# Mutating an antibody Fv against a Rothia DUF6318 family protein

The target was a DUF6318 family protein from Rothia: MINDWTIAHNYAVQTGDCEYAKAYVKPGTDEEKFYGYVERLYKRGGWIINGLDKYQLDGQFIYDEKTKEYTLMLEHVWEFVMYVEPDGSYTEDKNTAEGDDNGAYILKYSDGFWTIVGSLSQEQLKEKGLLK

The starting Fv, numbered sequentially along its heavy (H:) and light (L:) chains, was: VH: QVQLQQSGPRLVRPSQTLSLTCAISGDSVSEIVVIWSWIRQSPSRGLEWLGRTYRIRRLRNDYAVSVKSRITVNPDTSRNQFTLQLNSVTPEDTALYYCARIPFSDSDEEPSKDFYWGQGTLVTVSS VL: QSALTQPASVSGSPGQSITISCTGTSSDIRRNRSVNWYQQHPDKAPKVLLYEVNKRPSGVSSRFSGSKSGNTASLTISGLQAEDQADYHCSSLDSNGQRVFGGGTKLTVL

Co-folded model of the target and the binder:
């Protein structure tokens, strides 16, 4: 699931066609809002340079029996991204960490399909005692 | 209904640090694709953008070149606020300081719903 | 100095039309669609009057319109009213994505 979503996500970033990536995310999530931003950027004649993501499993997950949700611990591997406006102005985000970019996605399986229903930052994971 | 409530001292001595706080209600400082900004206004320079904190995917800060060496903007998720620190102030830093919420380059949203300003804080830098 | 040049003041009588100019560089104005206008009454924060050169937010009167030509953006106020007496600021994004402002224009309604 994460690999398939990552392929769809990278396609969305590179083309502005976010329909496939949106299929993996629940409405109202930060991920859906990001795809909304990507679509609007491309629609107005902007584009994105790089922004390619790769996720490596950290080998840990947590299942919540009440919500039936899986919290999947991941290392996020990426280099940089530039969000470029049609006038050539841009916003740049560079990965300056030595590859230690940990986080989690919250997944739910329903009707034969995995969906991302939320995420946890590194700070939130520390608050919950899930990150050393 | 987003509201921005400012607080901080009104008088700061030269060479000290100016510190202001902007408390947010009706939104989260961690909201994606939103820009939280500090802007000041003086008779000599008019409105002057100072810096911003925002998240597309990761937290980033950008600062105006004129103050880049002296400025820090910090979000605080636990208190739902963001702060301005401006070091080594001079009388030229005397101004009316505003915090603001600005949508991140979104032409399809209604700006009056998405643009919010704090009430302003007049800060005087004087001995 | 401000990156964008506005007249320091303009005046007009009720019912007249006035125009406030905002002149910058080609990167600030001509090639830039992120030109905004703000209205500021005394002792109040600025509010967005126009965005993307000529778009009006909900609640802003159609008496306010915007345009640009070359390196100059313009705000036009038609049917001038007493409550239009305020300061008017233009802004744009520079090539680094930093918001820059004009020096402001004080409108006096005679």
């Amino acid at each position: 699931m994460i690999n398939d979503w990552t392929i769809a996500h990278n396609y969305a970033v590179q083309t502005g066609d976010c329909e496939y990536a949106k299929a993996y995310v629940k409405p109202g999530t930060d991920e859906e809002k990001f795809y909304g931003y990507v679509e609007r950027l491309y629609k107005r004649g902007g584009w994105i340079i790089n922004g390619l993501d790769k996720y490596q499993l950290d080998g840990q997950f947590i299942y919540d029996e009440k919500t039936k949700e899986y919290t999947l611990m991941l290392e996020h591997v990426w280099e940089f991204v530039m969000y470029v406006e049609p006038d050539g102005s841009y916003t740049e985000d560079k990965n300056t960490a030595e590859g230690d970019d940990n986080g989690a996605y919250i997944l739910k399986y329903s009707d034969g399909f995995w969906t991302i229903v939320g995420s946890l930052s590194q700070e939130q994971l520390k608050e919950k005692g899930l990150l050393k | 209904q987003v509201q921005l409530q400012q607080s901080g001292p009104r008088l700061v001595r030269p060479s000290q640090t100016l510190s202001l706080t902007c408390a947010i209600s009706g939104d989260s400082v961690s909201e994606i694709v939103v820009i939280w900004s500090w802007i000041r206004q003086s008779p000599s320079r008019g409105l002057e953008w100072l810096g911003r904190t925002y998240r597309i995917r990761r937290l980033r800060n950008d600062y105006a070149v004129s103050v880049k060496s002296r400025i820090t903007v910090n979000p605080d998720t636990s208190r739902n606020q963001f702060t301005l620190q401006l070091n080594s102030v001079t009388p030229e830093d005397t101004a009316l300081y505003y915090c603001a919420r600005i949508p991140f380059s979104d032409s399809d949203e209604e700006p009056s719903k998405d643009f919010y300003w704090g009430q302003g804080t007049l800060v005087t830098v004087s001995s | 100095q401000s990156a964008l040049t506005q007249p320091a003041s303009v005046s007009g009588s009720p019912g007249q039309s006035i125009t406030i100019s905002c002149t910058g560089t080609s990167s600030d104005i001509r090639r830039n669609r992120s030109v905004n206008w703000y209205q500021q009454h005394p002792d109040k924060a600025p509010k967005v009057l126009l965005y993307e050169v000529n778009k009006r937010p909900s609640g802003v009167s159609s008496r306010f319109s915007g345009s640009k030509s070359g390196n100059t953006a313009s705000l036009t106020i038609s049917g001038l009213q007493a409550e239009d007496q305020a300061d008017y600021h233009c802004s744009s994004l520079d090539s680094n994505g930093q918001r820059v402002f004009g020096g402001g224009t004080k409108l006096t309604v005679l």

All structures and binding effects described here were predicted by computation, not measured in a laboratory.

Design 1. H:I32V with H:S105V appeared, in the prediction, to impair binding. H:I32 had rested against D30, K33 and F34 on a target helix (target residues carry no prefix), and the backbone of H:S105 had hydrogen-bonded to R44. The variant could not be placed reliably on the target, so its contacts offered no explanation. The starting design remained the baseline.

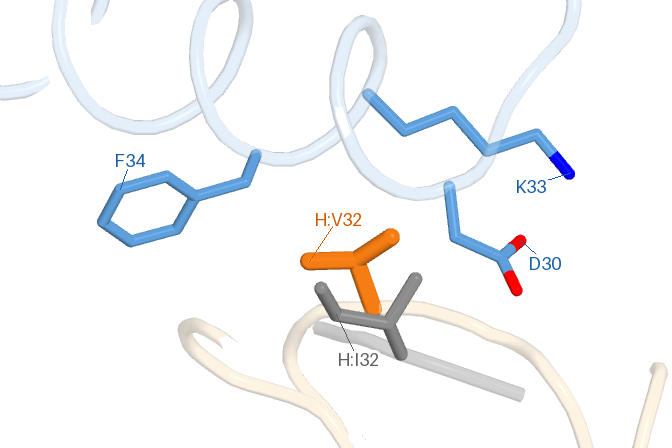
H:I32V is shown with the old side chain in gray, the new one in orange, and target residues D30, K33 and F34 in blue. Dashes in these pictures mark polar contacts in a single prediction; the text follows the consensus of the predictions, so the two can differ.

Design 2. The model's verdict on H:I56L, H:F115H and L:G97N was improved binding. H:L56 kept isoleucine's place against the aromatic cluster of F34, Y37 and Y83, while neither residue at H:115 made a lasting contact. Unlike the glycine, L:N97 reached S89 and Y90 and hydrogen-bonded to the Y90 backbone. Elsewhere, H:D108 gained contact with Y37 and a salt bridge to R44, and H:R60 lost its bond to the K94 backbone. The new hold on a target strand may have helped, though no mutation was tested alone. All three entered the baseline.

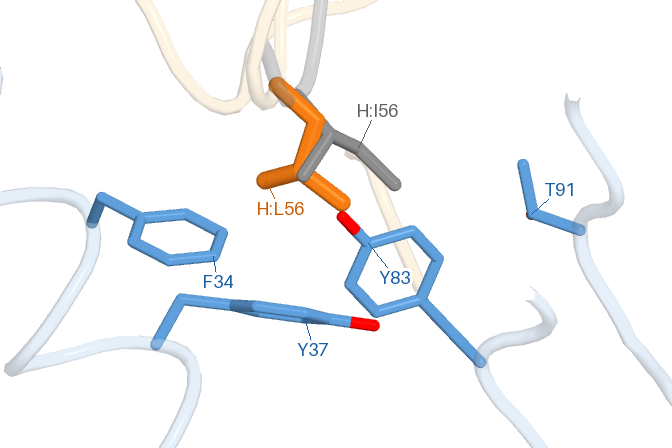
H:I56L is shown with target residues F34, Y37, Y83 and T91.

Design 3. With H:I32K and L:S34K introduced, predicted affinity fell sharply. In the baseline, H:I32 lay against D30, K33 and F34, and the L:S34 backbone bonded to D87. No dependable pose emerged for the variant. A lysine beside the target's K33 could have been repelled, but that remained conjecture, and both mutations were dropped.

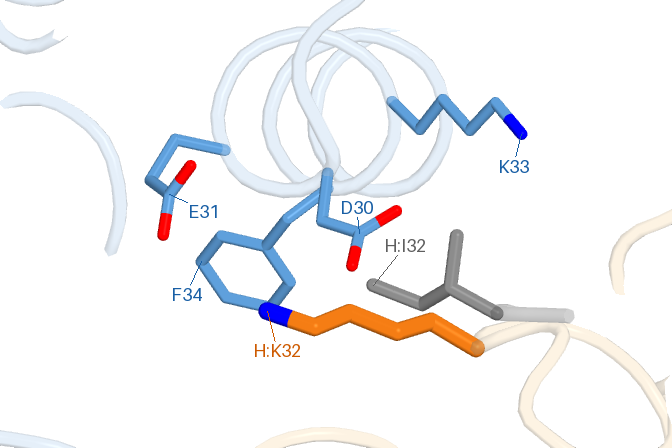
H:I32K is shown with target residues D30, E31, K33 and F34.

Design 4. By the model's reckoning, the H:I32V, H:R55K variant was a stronger binder than the baseline. The smaller H:V32 kept D30 and K33 but no longer reached F34, and H:K55 preserved the salt bridge to D30. H:R58 gained packing against D93 and a hydrogen bond to the K94 backbone, while H:D108 left Y37. Both mutations were carried forward. Since valine was acceptable here, the setback in design 1 probably reflected H:S105V or the different surrounding sequence.

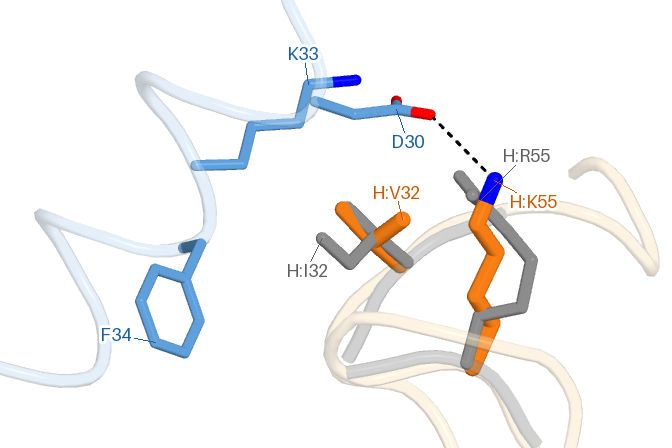
H:I32V and H:R55K are shown with target residues D30, K33 and F34.

Design 5. If H:E31W, H:V33Y and L:N32R were introduced, the model predicted, binding would weaken greatly. Tryptophan gave up the salt bridge from H:E31 to K33 and found no stable partner. H:Y33 kept valine's contact with Y37 and added K33, while L:32 merely went from grazing D87 to grazing S89. The binder also shifted, separating H:R58 from D93 and breaking the L:S34 bond to D87. The lost charge pairs plausibly outweighed the added packing, and the baseline stood.

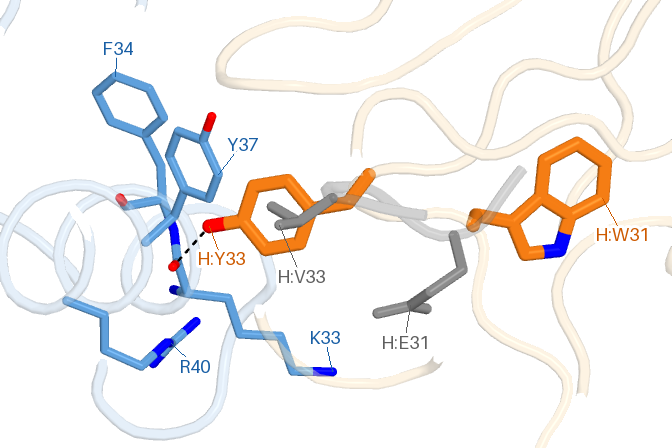
H:V33Y and H:E31W are shown with target residues K33, F34, Y37 and R40.

Design 6. The H:R57L, H:R58N variant showed greatly reduced binding in the model. H:R57 had formed a salt bridge with D53, hydrogen-bonded to H9 and Y55, and leaned on F34; leucine retained only the F34 contact. H:R58 had lain against W78, paired with D93 and D101, and bonded to the K94 backbone; asparagine only brushed H76. Arginine combines reach, positive charge and hydrogen-bond donors, which probably suited these sites of mixed acidic and aromatic residues. Both arginines stayed.

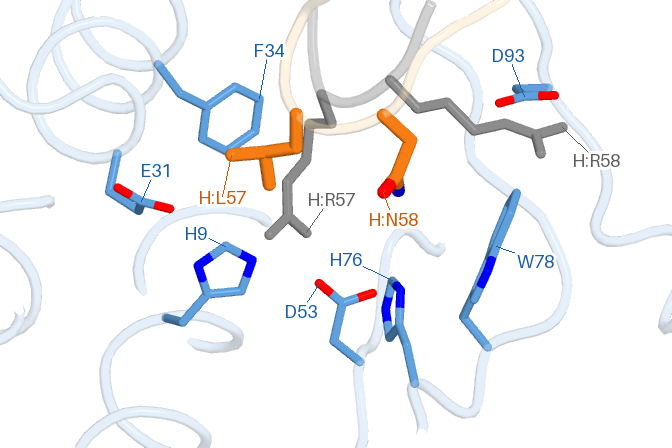
H:R57L and H:R58N are shown with target residues including H9, F34, D53, H76, W78 and D93.

Design 7. H:V32L, H:R57K and L:S34P together appeared to impair predicted binding severely. They altered the residues that had met D30 and K33, the site around D53, and D87, respectively, and the model found no convincing arrangement for the complex. Lysine keeps arginine's charge but lacks its flat array of donors, and proline has no backbone NH to donate. Either could have mattered, as could the larger leucine. None was kept.

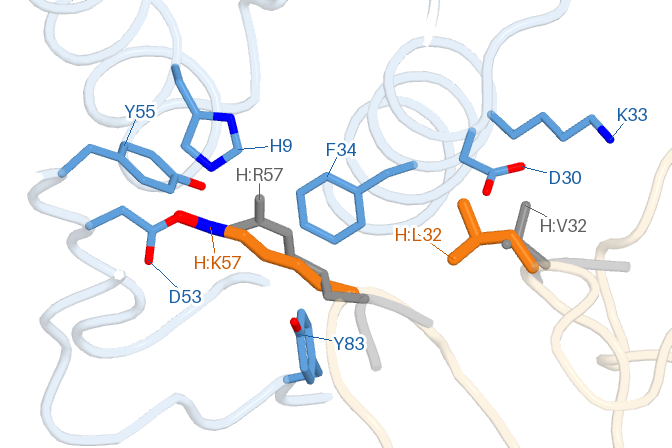
H:R57K and H:V32L are shown with target residues including H9, D30, K33, F34, D53 and Y55.

Design 8. For H:V33E with H:R52Q, the model returned impaired binding. H:E33 still touched Y37 and added a salt bridge to R40, while H:Q52 lost the arginine's marginal contact with T91. H:E110 gained salt bridges to R40 and R44, and H:P111 settled against R40, but H:R58 lost its packing with D93 and its bond to K94. Extra salt bridges were thus no guarantee of improvement, perhaps because a carboxylate beside Y37 had to shed water. The baseline was unchanged.

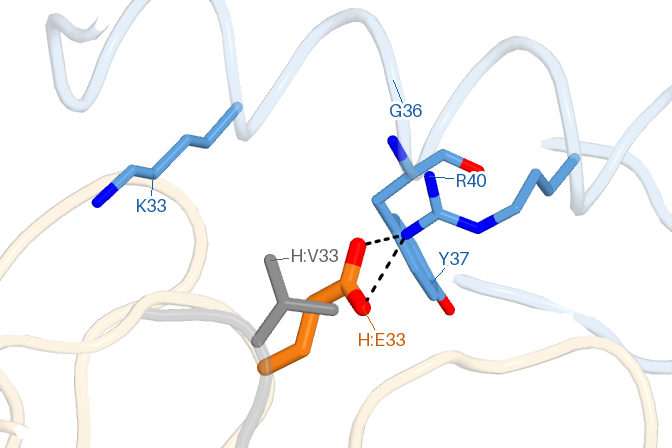
H:V33E is shown with target residues K33, G36, Y37 and R40.

Design 9. With H:R57T and L:N97L in place, computed affinity dropped steeply. The variant had no trustworthy pose, so only the old contacts could be read. Threonine was probably too short to span H9, D53 and Y55 as H:R57 had, and a leucine side chain could not replace the hydrogen bond from L:N97 to the Y90 backbone. Both mutations were discarded.

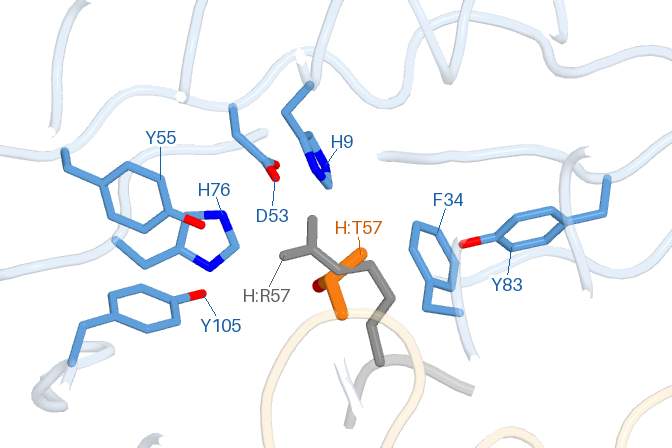
H:R57T is shown with target residues including H9, F34, D53 and Y55.

Design 10. As the model judged it, the H:I35T, L:N96R variant bound more strongly than the baseline. H:35 made no persistent target contact before or after. L:N96 had made none either, but the longer L:R96 lay against Y90 and hydrogen-bonded to it. Nearby, L:S95 gained a backbone-to-backbone bond with Y90, and new salt bridges joined L:R33 to D87 and H:R60 to D101. In exchange, H:R58 lost its D93 packing and K94 bond, and L:S34 its bond to D87. A firmer light-chain grip around Y90 seemed the likeliest cause, although H:I35T could have acted indirectly. Both joined the baseline.

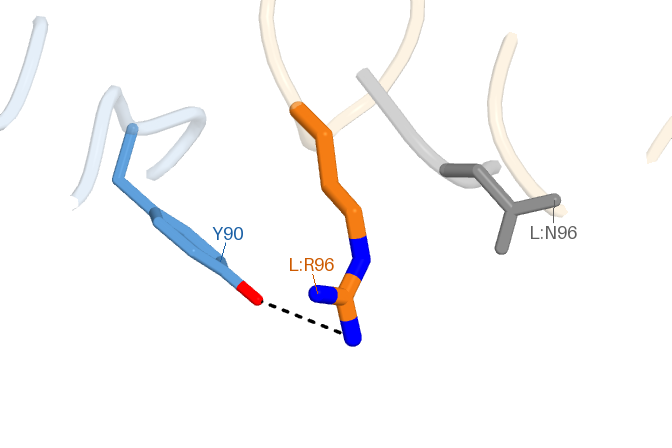
L:N96R is shown with target residue Y90, with the old binder laid onto the new pose.

Design 11. If H:V32R and H:R57N were introduced, binding was expected to weaken greatly. H:R32 kept valine's contacts with D30 and K33 and added a salt bridge to the target's E31, but H:K55 lost its bridge to D30. H:N57 still touched F34, yet it lost H9 and Y55 and held D53 by a hydrogen bond in place of a salt bridge. L:N97 gained a backbone bond with Y90. The gains apparently could not offset the thinner network around D53 and D30, and the baseline stood.

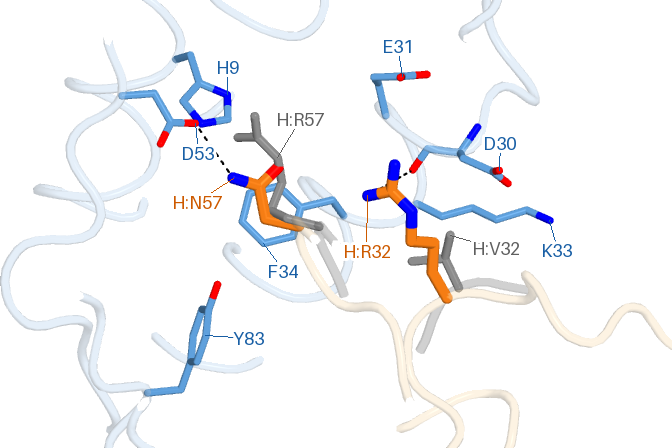
H:R57N and H:V32R are shown with target residues including H9, D30, E31, K33, F34 and D53.

Design 12. The L:R31N, L:S95G variant showed essentially unchanged predicted binding. L:R31 had only skimmed D87, so little was given up when asparagine made no regular contact. L:G95 kept the bond to Y90, which ran between backbones and so needed no serine side chain. H:R60 lost its salt bridge to D101 without an evident net cost. The mutations were not adopted.

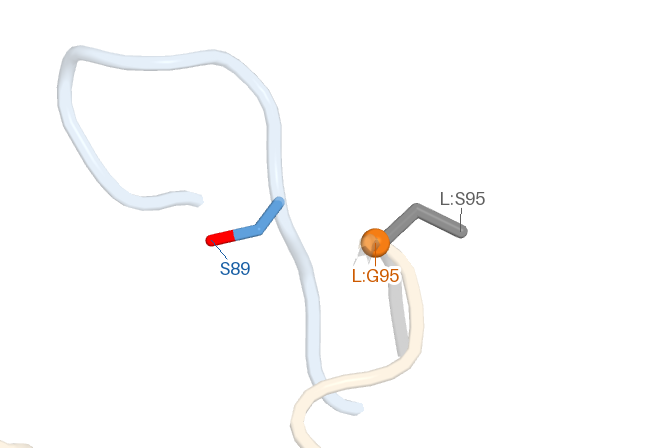
L:S95G is shown with target residue S89.

Design 13. H:L56G, H:R58H and H:S105Y appeared to do severe harm to modelled binding, and left no reliable pose. Glycine removed the side chain that had met F34, Y37 and Y83. Histidine, shorter than arginine and mostly uncharged, was unlikely to bridge D93 and D101. Tyrosine added bulk where H:S105 had only just reached R44 and E85. These possible costs could not be separated, and all three mutations were dropped.

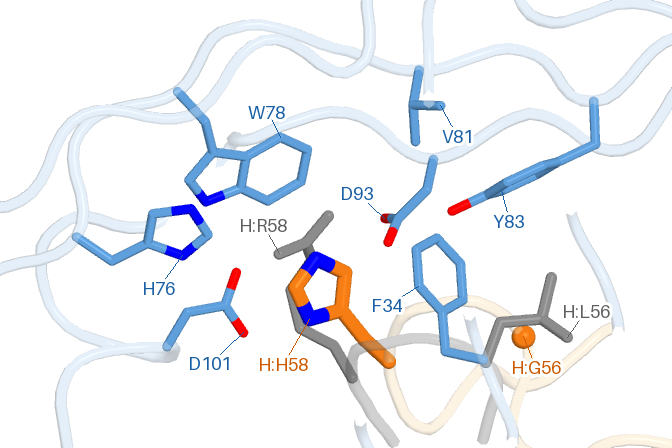
H:R58H and H:L56G are shown with target residues including F34, W78, Y83, D93 and D101, with the variant laid onto the earlier design's pose.

Design 14. The model's output for H:L56F with H:F104R was heavily impaired binding. H:L56 had nestled among F34, Y37 and Y83, and H:F104 had covered Y37 and T91. The variant's position was too uncertain to assign new contacts. Phenylalanine may have crowded a space that suited leucine and isoleucine, while arginine brought charge to a largely nonpolar contact. Neither was retained.

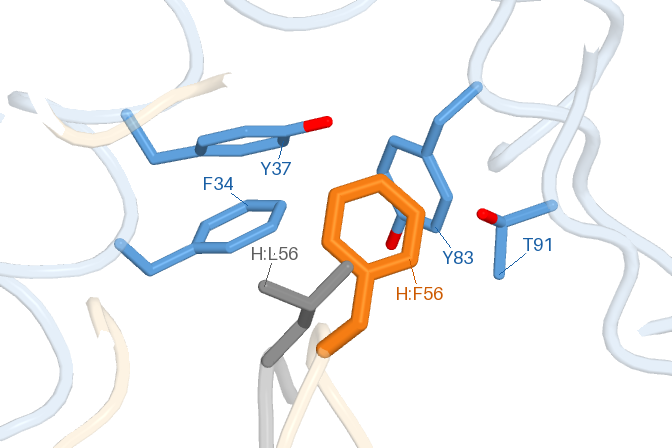
H:L56F is shown with target residues F34, Y37, Y83 and T91, with the variant laid onto the earlier design's pose.

The best overall was design 10, which carried H:I32V, H:I35T, H:R55K, H:I56L, H:F115H, L:N96R and L:G97N. It was predicted to bind far better than the start, with moderate confidence in the modelled interface.

Its sequence was: VH: QVQLQQSGPRLVRPSQTLSLTCAISGDSVSEVVVTWSWIRQSPSRGLEWLGRTYKLRRLRNDYAVSVKSRITVNPDTSRNQFTLQLNSVTPEDTALYYCARIPFSDSDEEPSKDHYWGQGTLVTVSS VL: QSALTQPASVSGSPGQSITISCTGTSSDIRRNRSVNWYQQHPDKAPKVLLYEVNKRPSGVSSRFSGSKSGNTASLTISGLQAEDQADYHCSSLDSRNQRVFGGGTKLTVL

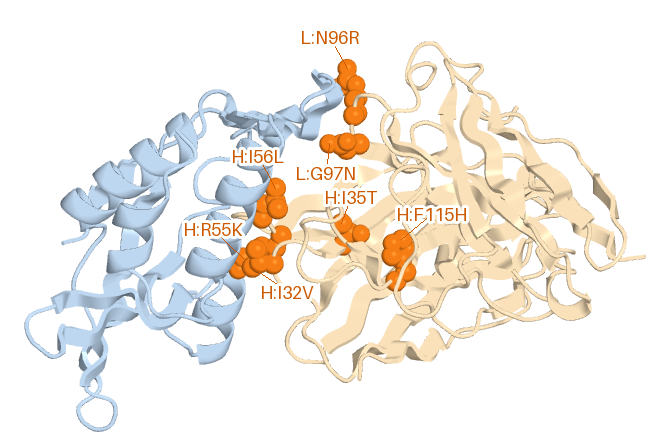
The final complex is shown with the target in pale blue, the binder in pale orange, and side chains that differ from the start as orange spheres.

Against this target, the predictions favored a basic CDR-H2 with a hydrophobic anchor: leucine at H:56 against F34, Y37 and Y83, arginine at H:57 for H9, D53 and Y55, arginines at H:58 and H:60 for D93 and D101, and a positive charge at H:55 for D30. Along the target helix, the favored design placed glutamate at H:31 opposite K33, compact valines at H:32 and H:33, phenylalanine at H:104 on Y37, and glutamate at H:110 by R40 and R44. Its light chain supplied polar side chains, with L:R96 bonding to Y90, L:N97 now bonding to T91, and L:R33 pairing with D87.

The predictions disfavored every design that replaced H:R57, even with lysine, or H:R58. They also went against designs with long or charged residues at H:32, glycine or phenylalanine at H:56, tryptophan at H:31, tyrosine or glutamate at H:33, arginine at H:104, or larger replacements for H:S105 or L:S34. Each of those mutations came with others, so the warnings for single positions remained inferences. Overall, the predictions favored keeping heavy-chain contact changes conservative while extending the light chain's hydrogen bonding around Y90.